User: How does a nanobody grip a mostly helical surface where charged side chains lie among greasy ones? The target is a HEPN domain-containing protein from a Candidatus Woesearchaeota archaeon.

Target sequence: MKEEVRRWMKQAQEDYETAKFNFDGKKYKSAAFWCQQSAEKAFKALLIKKTNEFPRIHDLTKLAKLNGSPLRILELCAKVNPAYTASRYPDSPKKYTKKECGQIIKYCEEVLKWVKKKLNS

Starting nanobody: QVKLEESGGGLVQAGGSLRLSCAASGSTLSGYSIGWFRQAPGKEREFVADIKWSDGRTYYADSVKGRFTIYRDNYKNTVYLQMNSLKPEDTAVYYCNALDLSPGRFYWGQGTQVTVSS

Folding the sequences together gives this model.
């Protein structure tokens, strides 16, 4: 496995841990943001393995499509994807409840498991 | 609710060409990515190509790059997939897909069969 792929996947895992930390601290918008970042980096790691390149985009659904993700994974990415924009602007109308953010963490975890499986296959 | 209607499928010999059309109605498209997935018998539905409606940016699966071209007609609210240099492994039902980027909802057409004979 290329060192660059390993570094990106390590950062993806660290971002996921940051998401859980923020969730435990009741910072739900931030937790959702870090879930999006985690999934983004995981897909970029997989693209680097496939094509030796990574696109400069944040759209999880596009990254998932480019990685040939199954429909289930693409659907989860579509649910996590809005957290990127919603979290960057303080006046954003989107609020994340504990329940919504808990679901996003679970979706992110499932995406990471799928990416890890593809990286090791 | 966006509604999608595909057309243009059929039988073609290897090396040939087809153009698929997907007419979208029932919503403004500015928040959508619209494109194509395909499903061969016994396989999972897979991404082929899409176009982001707002800026025209396109993306392709590796298996079709250089052979397939996706483009739009803003006036007709229609997305086209030009498929050139067709191979038997391109045989599948092709589904038009619209993804409403926020809230992240998928809409599907009924599919059109593309069969590439050797």
């Amino acid at each position: 496995m290329k060192e660059e792929v390993r570094r990106w996947m390590k950062q993806a895992q660290e971002d996921y841990e940051t998401a859980k930390f923020n969730f435990d601290g009741k910072k739900y918008k931030s937790a959702a943001f870090w879930c999006q970042q985690s999934a983004e980096k995981a897909f970029k790691a997989l693209l680097i393995k496939k094509t030796n390149e990574f696109p400069r985009i944040h759209d999880l659904t596009k990254l998932a499509k480019l990685n040939g993700s199954p429909l289930r994974i693409l659907e989860l990415c579509a649910k996590v994807n809005p957290a990127y924009t919603a979290s960057r602007y303080p006046d954003s109308p989107k609020k994340y409840t504990k329940k919504e953010c808990g679901q996003i963490i679970k979706y992110c975890e499932e995406v990471l498991k799928w990416v890890k499986k593809k990286l090791n296959s | 609710q966006v509604k999608l209607e595909e057309s243009g499928g059929g039988l073609v010999q290897a090396g040939g060409s087809l153009r698929l059309s997907c007419a979208a109605s029932g919503s403004t498209l500015s928040g959508y990515s619209i494109g194509w997935f395909r499903q061969a018998p016994g396989k999972e539905r897979e991404f082929v190509a899409d176009i982001k409606w707002s800026d025209g940016r396109t993306y392709y699966a590796d298996s079709v790059k250089g052979r397939f071209t996706i483009y739009r007609d803003n006036y007709k609210n229609t997305v086209y997939l030009q498929m050139n240099s067709l191979k038997p492994e391109d045989t599948a039902v092709y589904y038009c897909n619209a993804l409403d980027l926020s809230p992240g909802r998928f809409y599907w057409g009924q599919g059109t069969q593309v069969t590439v004979s050797s």

Advisor: It has to cover the nonpolar parts while compensating any polar groups it takes out of water. All structures and binding outcomes here are predicted, not measured. Numbering runs sequentially along each chain, with no antibody scheme.

At the start, the binder's Asp50 forms salt bridges with target Lys62 and Lys65. Its Phe37, Phe47, Phe106 and Trp108 together cover target Lys65, Leu71, Leu74, Glu75 and Ala78.

User: The first trial changes binder Leu99 to His, in CDR3, where the leucine rests against target Thr61. What is the net effect on binding?

Advisor: Essentially none is predicted, so the starting design remains the current lead. Histidine keeps the packing and adds a hydrogen bond to Thr61, which may only repay the cost of shedding water.

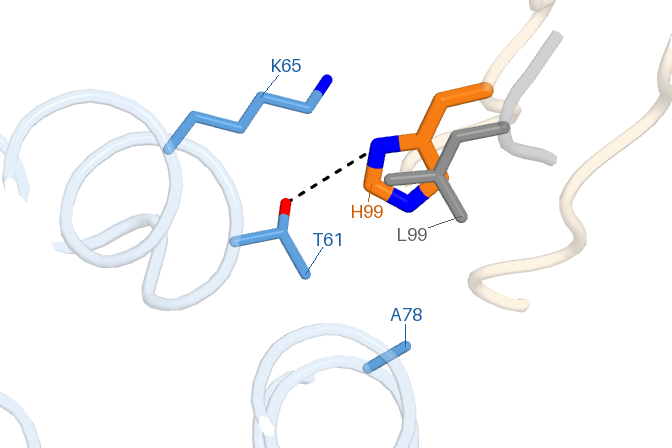
Leu99 to His near target Thr61, Lys65 and Ala78, with the old side chain gray, the new one orange and target residues blue. These views use one predicted model apiece and draw its polar contacts as dashes; a bond that most other predictions lack is treated as absent in the text.

User: Binder Leu101, in CDR3, has no steady target contact. How does the Leu101 to Gln variant compare?

Advisor: It is predicted to bind more tightly and becomes the current lead. Glutamine donates a hydrogen bond to target Asp59, so a polar side chain seems to find a partner where a greasy one cannot.

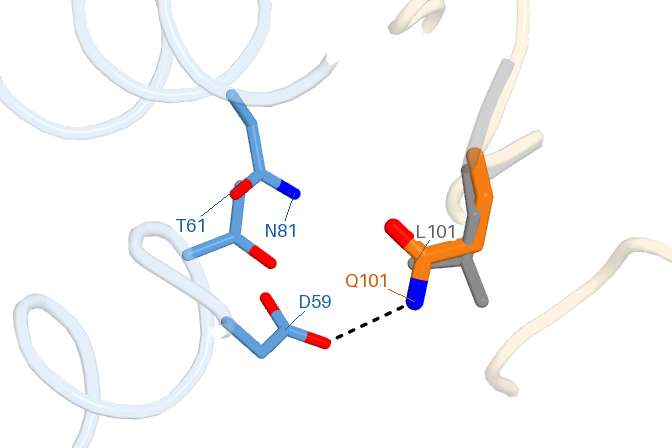
Leu101 to Gln, with target Asp59, Thr61 and Asn81.

User: Does changing Leu99 to Arg, at the contact with target Thr61, make the binder less effective?

Advisor: Yes, far less in the prediction, and the substitution is dropped. No reliable bound arrangement emerges. A long, positive side chain may fit poorly so close to target Lys65.

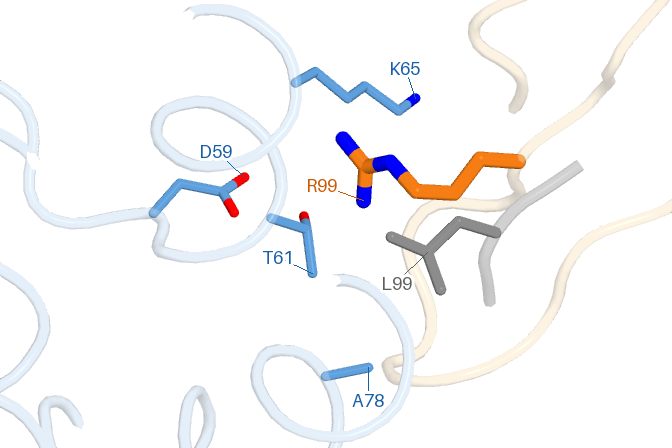
Leu99 to Arg, with target Asp59, Thr61, Lys65 and Ala78.

User: Binder Pro103, in CDR3, grazes target Ala78 and Lys79. What is the net effect of Pro103 to Ser?

Advisor: Computed binding is about the same, so proline stays. Serine only brushes Lys79, suggesting that this position contributes little.

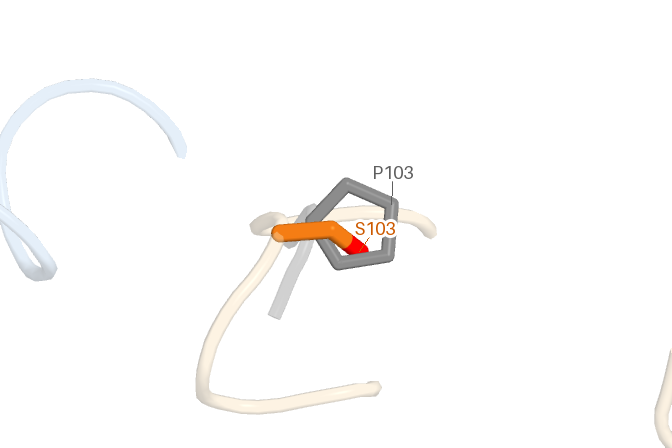
Pro103 to Ser, with no target residue close enough to draw.

User: In CDR1, binder Ser33 lightly touches target Lys62. How does Ser33 to Thr compare with the current lead?

Advisor: It is expected to bind about as well and is not kept. Threonine skims target Lys62 and Lys65, its extra methyl apparently tolerated without adding a firm contact.

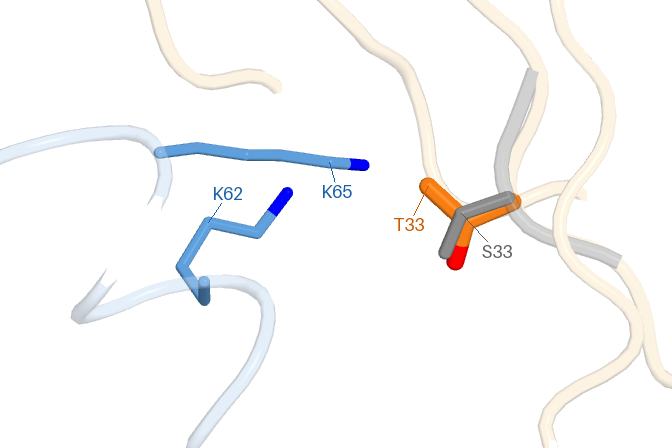
Ser33 to Thr beside target Lys62 and Lys65.

User: Binder Leu99 still lies against target Thr61. Does Leu99 to Val weaken binding?

Advisor: Yes, by prediction, so leucine stays. Valine only grazes target Thr61 and Lys65, and is probably too short to fill the space.

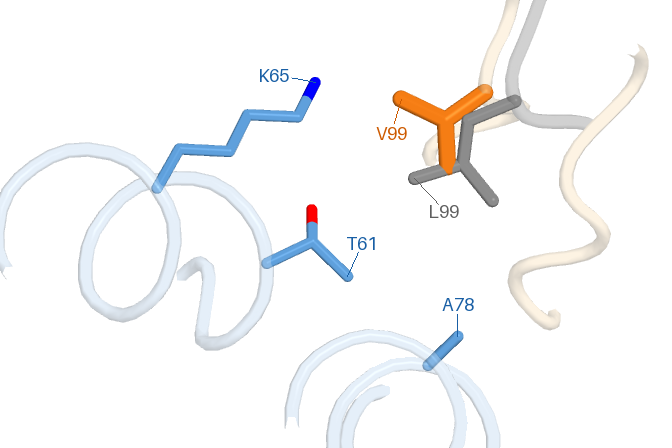
Leu99 to Val, with target Thr61, Lys65 and Ala78.

User: What is the net effect of binder Ser33 to Pro, given the serine's faint contact with target Lys62?

Advisor: A predicted loss, and it is discarded. Proline has just a glancing contact with target Lys65. Removing the hydroxyl or constraining the backbone could be responsible, but such faint contacts do not settle it.

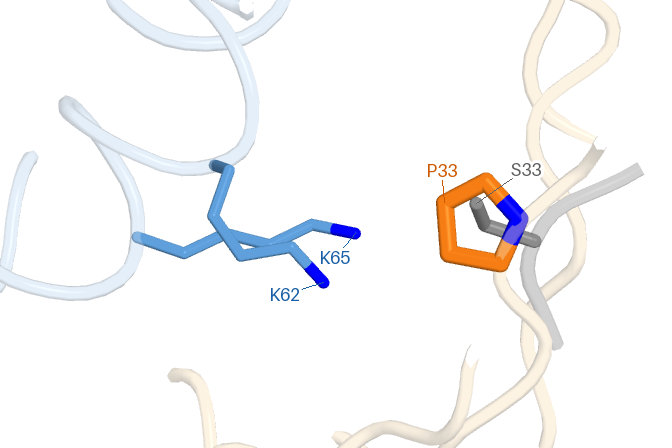
Ser33 to Pro beside target Lys62 and Lys65.

User: Binder Gly104, in CDR3, brushes target Ala78 and Lys79. How does Gly104 to Tyr bind?

Advisor: Far more weakly than the current lead in the model, so glycine stays. Tyrosine packs against target Asn81 and hydrogen-bonds to it, but binder Gln101 loses its bond to target Asp59. The loop may need glycine's small size or flexibility.

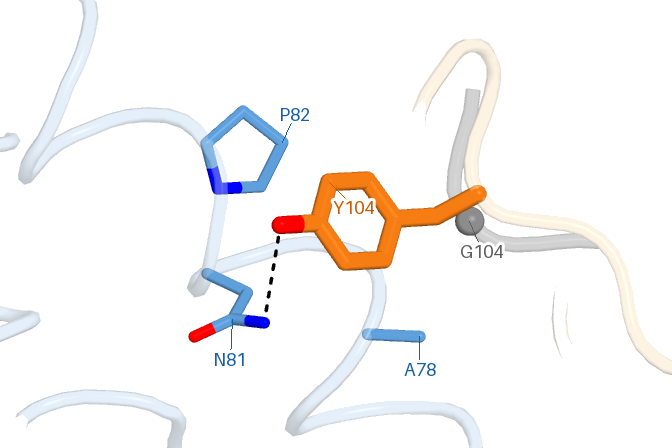
Gly104 to Tyr, with target Ala78, Asn81 and Pro82.

User: In CDR2, binder Tyr59 lies against target Lys62 and Leu66. Does Tyr59 to Gln make it less effective?

Advisor: No, it is predicted to be about equally effective, and the current lead stands. Glutamine keeps the packing on Lys62 but not on Leu66, so the ring seems dispensable here.

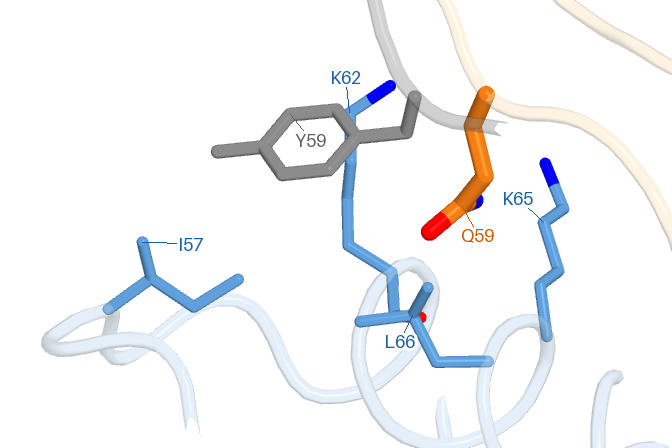
Tyr59 to Gln, with target Ile57, Lys62, Lys65 and Leu66.

User: Binder Lys52, in CDR2, makes no consistent target contact. What is the net effect of Lys52 to Ser?

Advisor: A predicted gain, making this the current lead. Ser52 hydrogen-bonds to target Lys62. Binder Ser33 now does too, and binder Asp50 packs against the same lysine. Removing a long, like-charged neighbour probably lets Lys62 settle among these oxygen atoms.

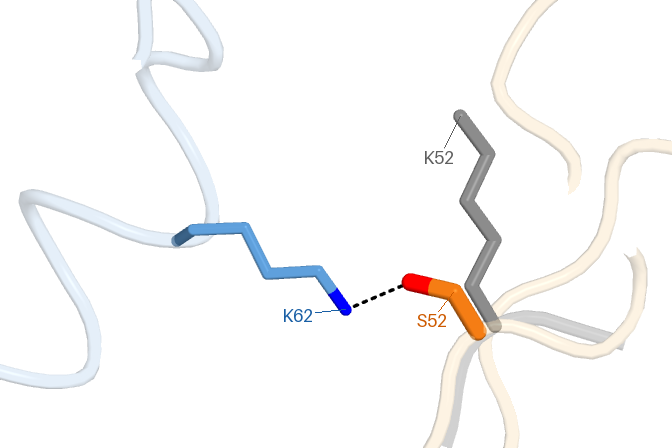
Lys52 to Ser beside target Lys62.

User: With binder Ser33 now hydrogen-bonded to target Lys62, how does Ser33 to Ile compare?

Advisor: Its modelled binding is far weaker, and serine stays. Isoleucine only grazes target Asp59, Lys62 and Lys65. Binder Ser52 loses its hydrogen bond to Lys62, binder Asp50 its packing there, and binder Tyr59 its packing on target Ile57. A bulky hydrocarbon seems to disrupt the lysine's polar surroundings.

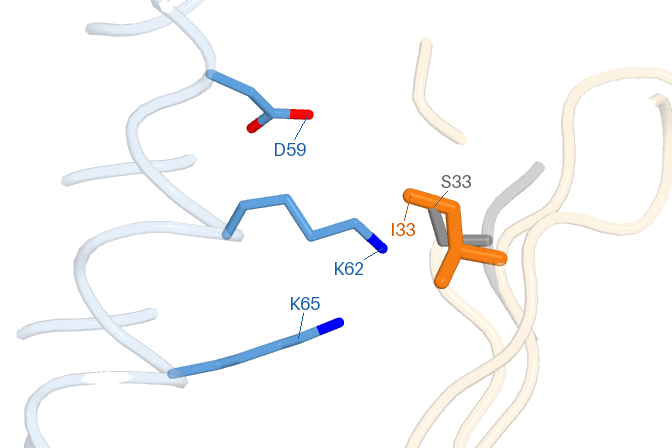
Ser33 to Ile, with target Asp59, Lys62 and Lys65.

User: Does binder Leu99 to Ile, at the contact with target Thr61, impair binding?

Advisor: No, the prediction is about level, and leucine is retained. Isoleucine merely brushes target Lys65, while binder Asp50 stops packing on target Lys62. The contacts do not explain why it fares better than valine. Filling the space may matter more than touching Thr61.

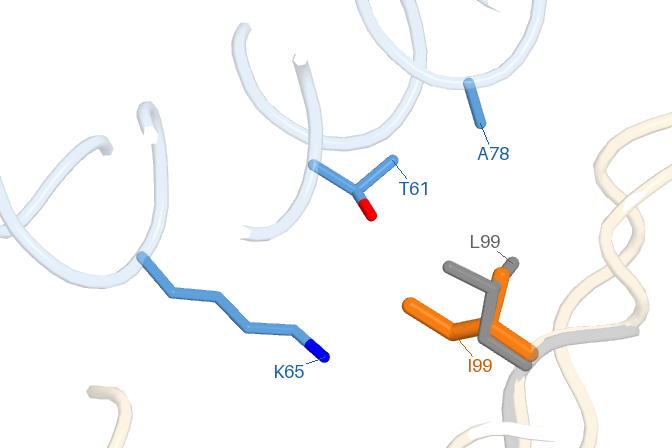
Leu99 to Ile, with target Thr61, Lys65 and Ala78.

User: Binder Gly104 still skims target Ala78 and Lys79. What is the net effect of Gly104 to Tyr now that Ser52 is present?

Advisor: A predicted loss, though smaller than before, and it is set aside. Tyrosine packs against target Ala78, Asn81 and Pro82 and hydrogen-bonds to Asn81. Binder Gln101 keeps its bond this time, so losing it cannot be the whole explanation. Loop strain could account for both results, though the contacts do not show it.

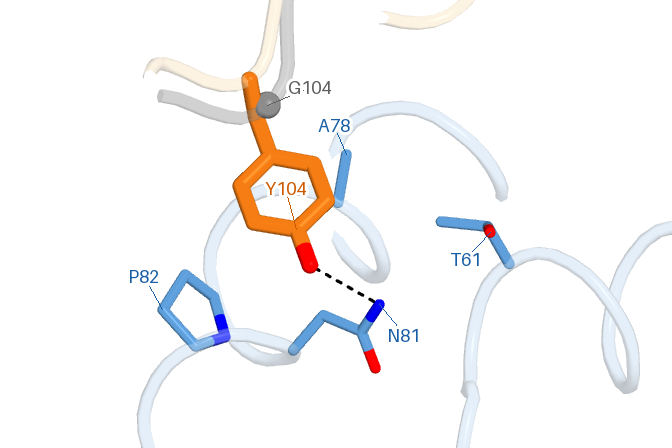
Gly104 to Tyr, with target Thr61, Ala78, Asn81 and Pro82.

User: On this lead, too, binder Leu99 rests on target Thr61. How does Leu99 to Arg bind here?

Advisor: Far more weakly, the prediction says, so leucine stays. Again the complex cannot be placed with confidence, suggesting that arginine's length or charge is a problem with or without Ser52.

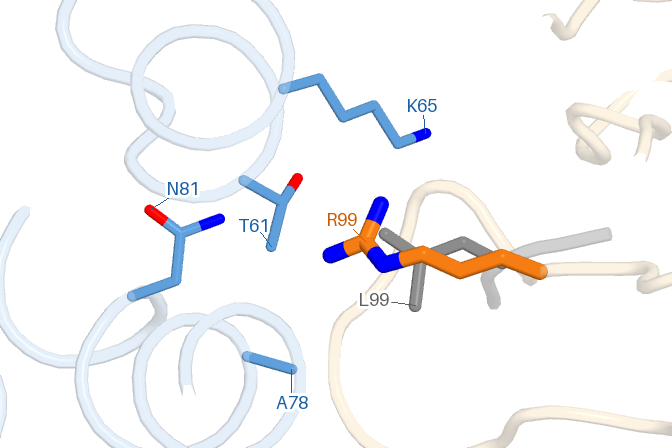
Leu99 to Arg, with target Thr61, Lys65, Ala78 and Asn81.

User: Binder Asp50, in CDR2, packs against target Lys62 and forms salt bridges with it and Lys65. Does Asp50 to Tyr make the binder less effective?

Advisor: Yes, the predicted loss is large, and aspartate stays. The model finds no dependable binding geometry. Tyrosine removes the charge that pairs with these lysines and adds a large ring, and either change could be to blame.

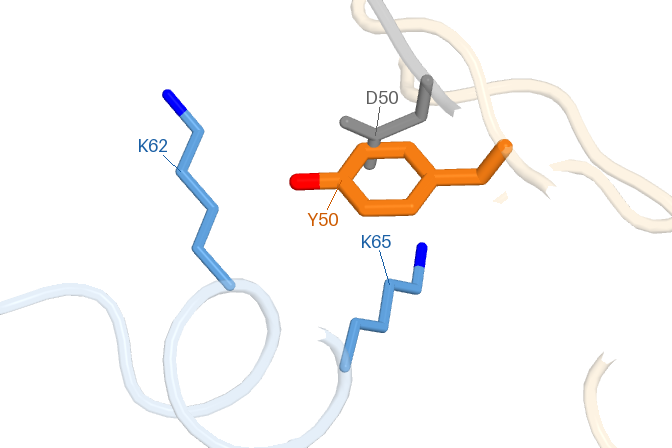
Asp50 to Tyr beside target Lys62 and Lys65.

User: What is the net effect of binder Ser33 to Asp, replacing the hydroxyl that bonds to target Lys62?

Advisor: A gain in computed binding, and this becomes the current lead. Aspartate forms a salt bridge with Lys62, which apparently outweighs repulsion from nearby target Asp59. That fits the other substitutions here: threonine keeps an oxygen and holds level, while proline and isoleucine lack one and fare worse.

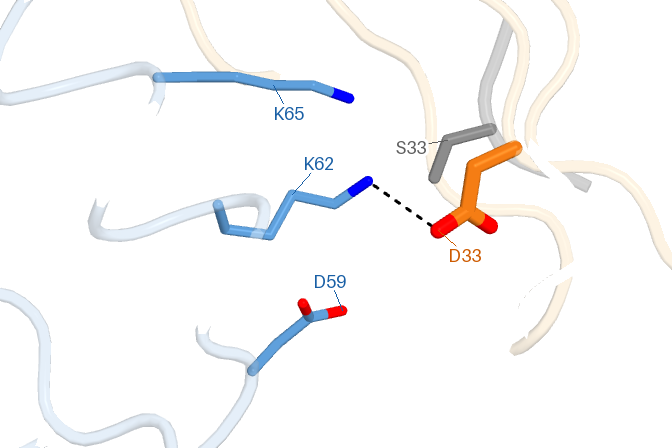
Ser33 to Asp, with target Asp59, Lys62 and Lys65.

User: Binder Pro103 now just grazes target Lys79. How does Pro103 to Arg compare?

Advisor: It is predicted to bind much as the current lead does and is not adopted. Arginine also only grazes Lys79. Binder Gln101 gains a hydrogen bond to target Thr61, while binder Phe37 and Arg45 lose their packing on target Leu71. These shifts may offset each other.

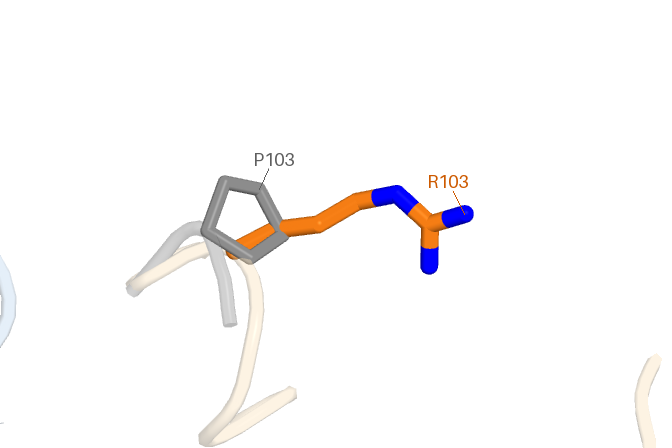
Pro103 to Arg, with no target residue close enough to draw.

User: Which design comes out best overall?

Advisor: The one carrying Leu101 to Gln, Lys52 to Ser and Ser33 to Asp. It is predicted to bind far better than the start, with a confidently modelled interface.

Final sequence: QVKLEESGGGLVQAGGSLRLSCAASGSTLSGYDIGWFRQAPGKEREFVADISWSDGRTYYADSVKGRFTIYRDNYKNTVYLQMNSLKPEDTAVYYCNALDQSPGRFYWGQGTQVTVSS

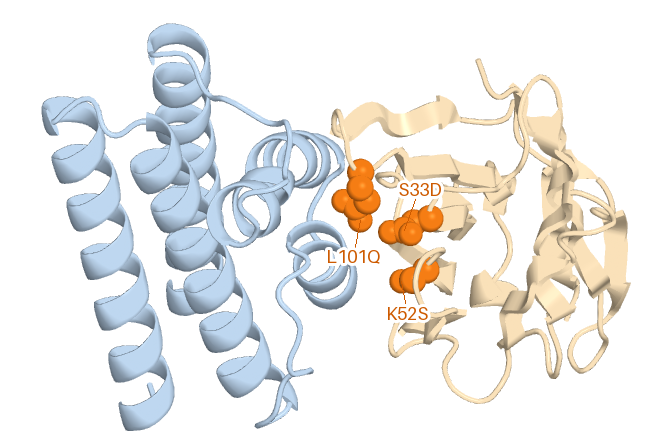
The whole final complex, with the target pale blue, the binder pale orange and side chains that differ from the start as orange spheres.

User: So what does this target want from a binder?

Advisor: The predictions favor short, acidic or polar side chains around target Lys62 and Lys65. Binder Asp50 pairs with both, while Asp33 and Ser52 engage Lys62. In CDR3 they favor a polar residue at 101, where glutamine ends up hydrogen-bonded to target Asp59 and Asn81, a medium-sized uncharged one at 99, and glycine over tyrosine at 104. Binder positions 59 and 103 tolerate the substitutions tried.

The binder's aromatic Phe37, Phe47, Phe106 and Trp108, joined by Arg45, cover the helical face from target Lys65 to Ala78, including Leu71 and Leu74. Binder Asp62 also pairs with target Lys50. No trial varies these residues, so their importance is inferred from contacts alone.

In the binder, the predictions argue against isoleucine or proline at 33, tyrosine at 50 or 104, lysine at 52, and arginine or valine at 99. Added contacts alone do not ensure a predicted gain, and the best results come from matching the target's charged side chains.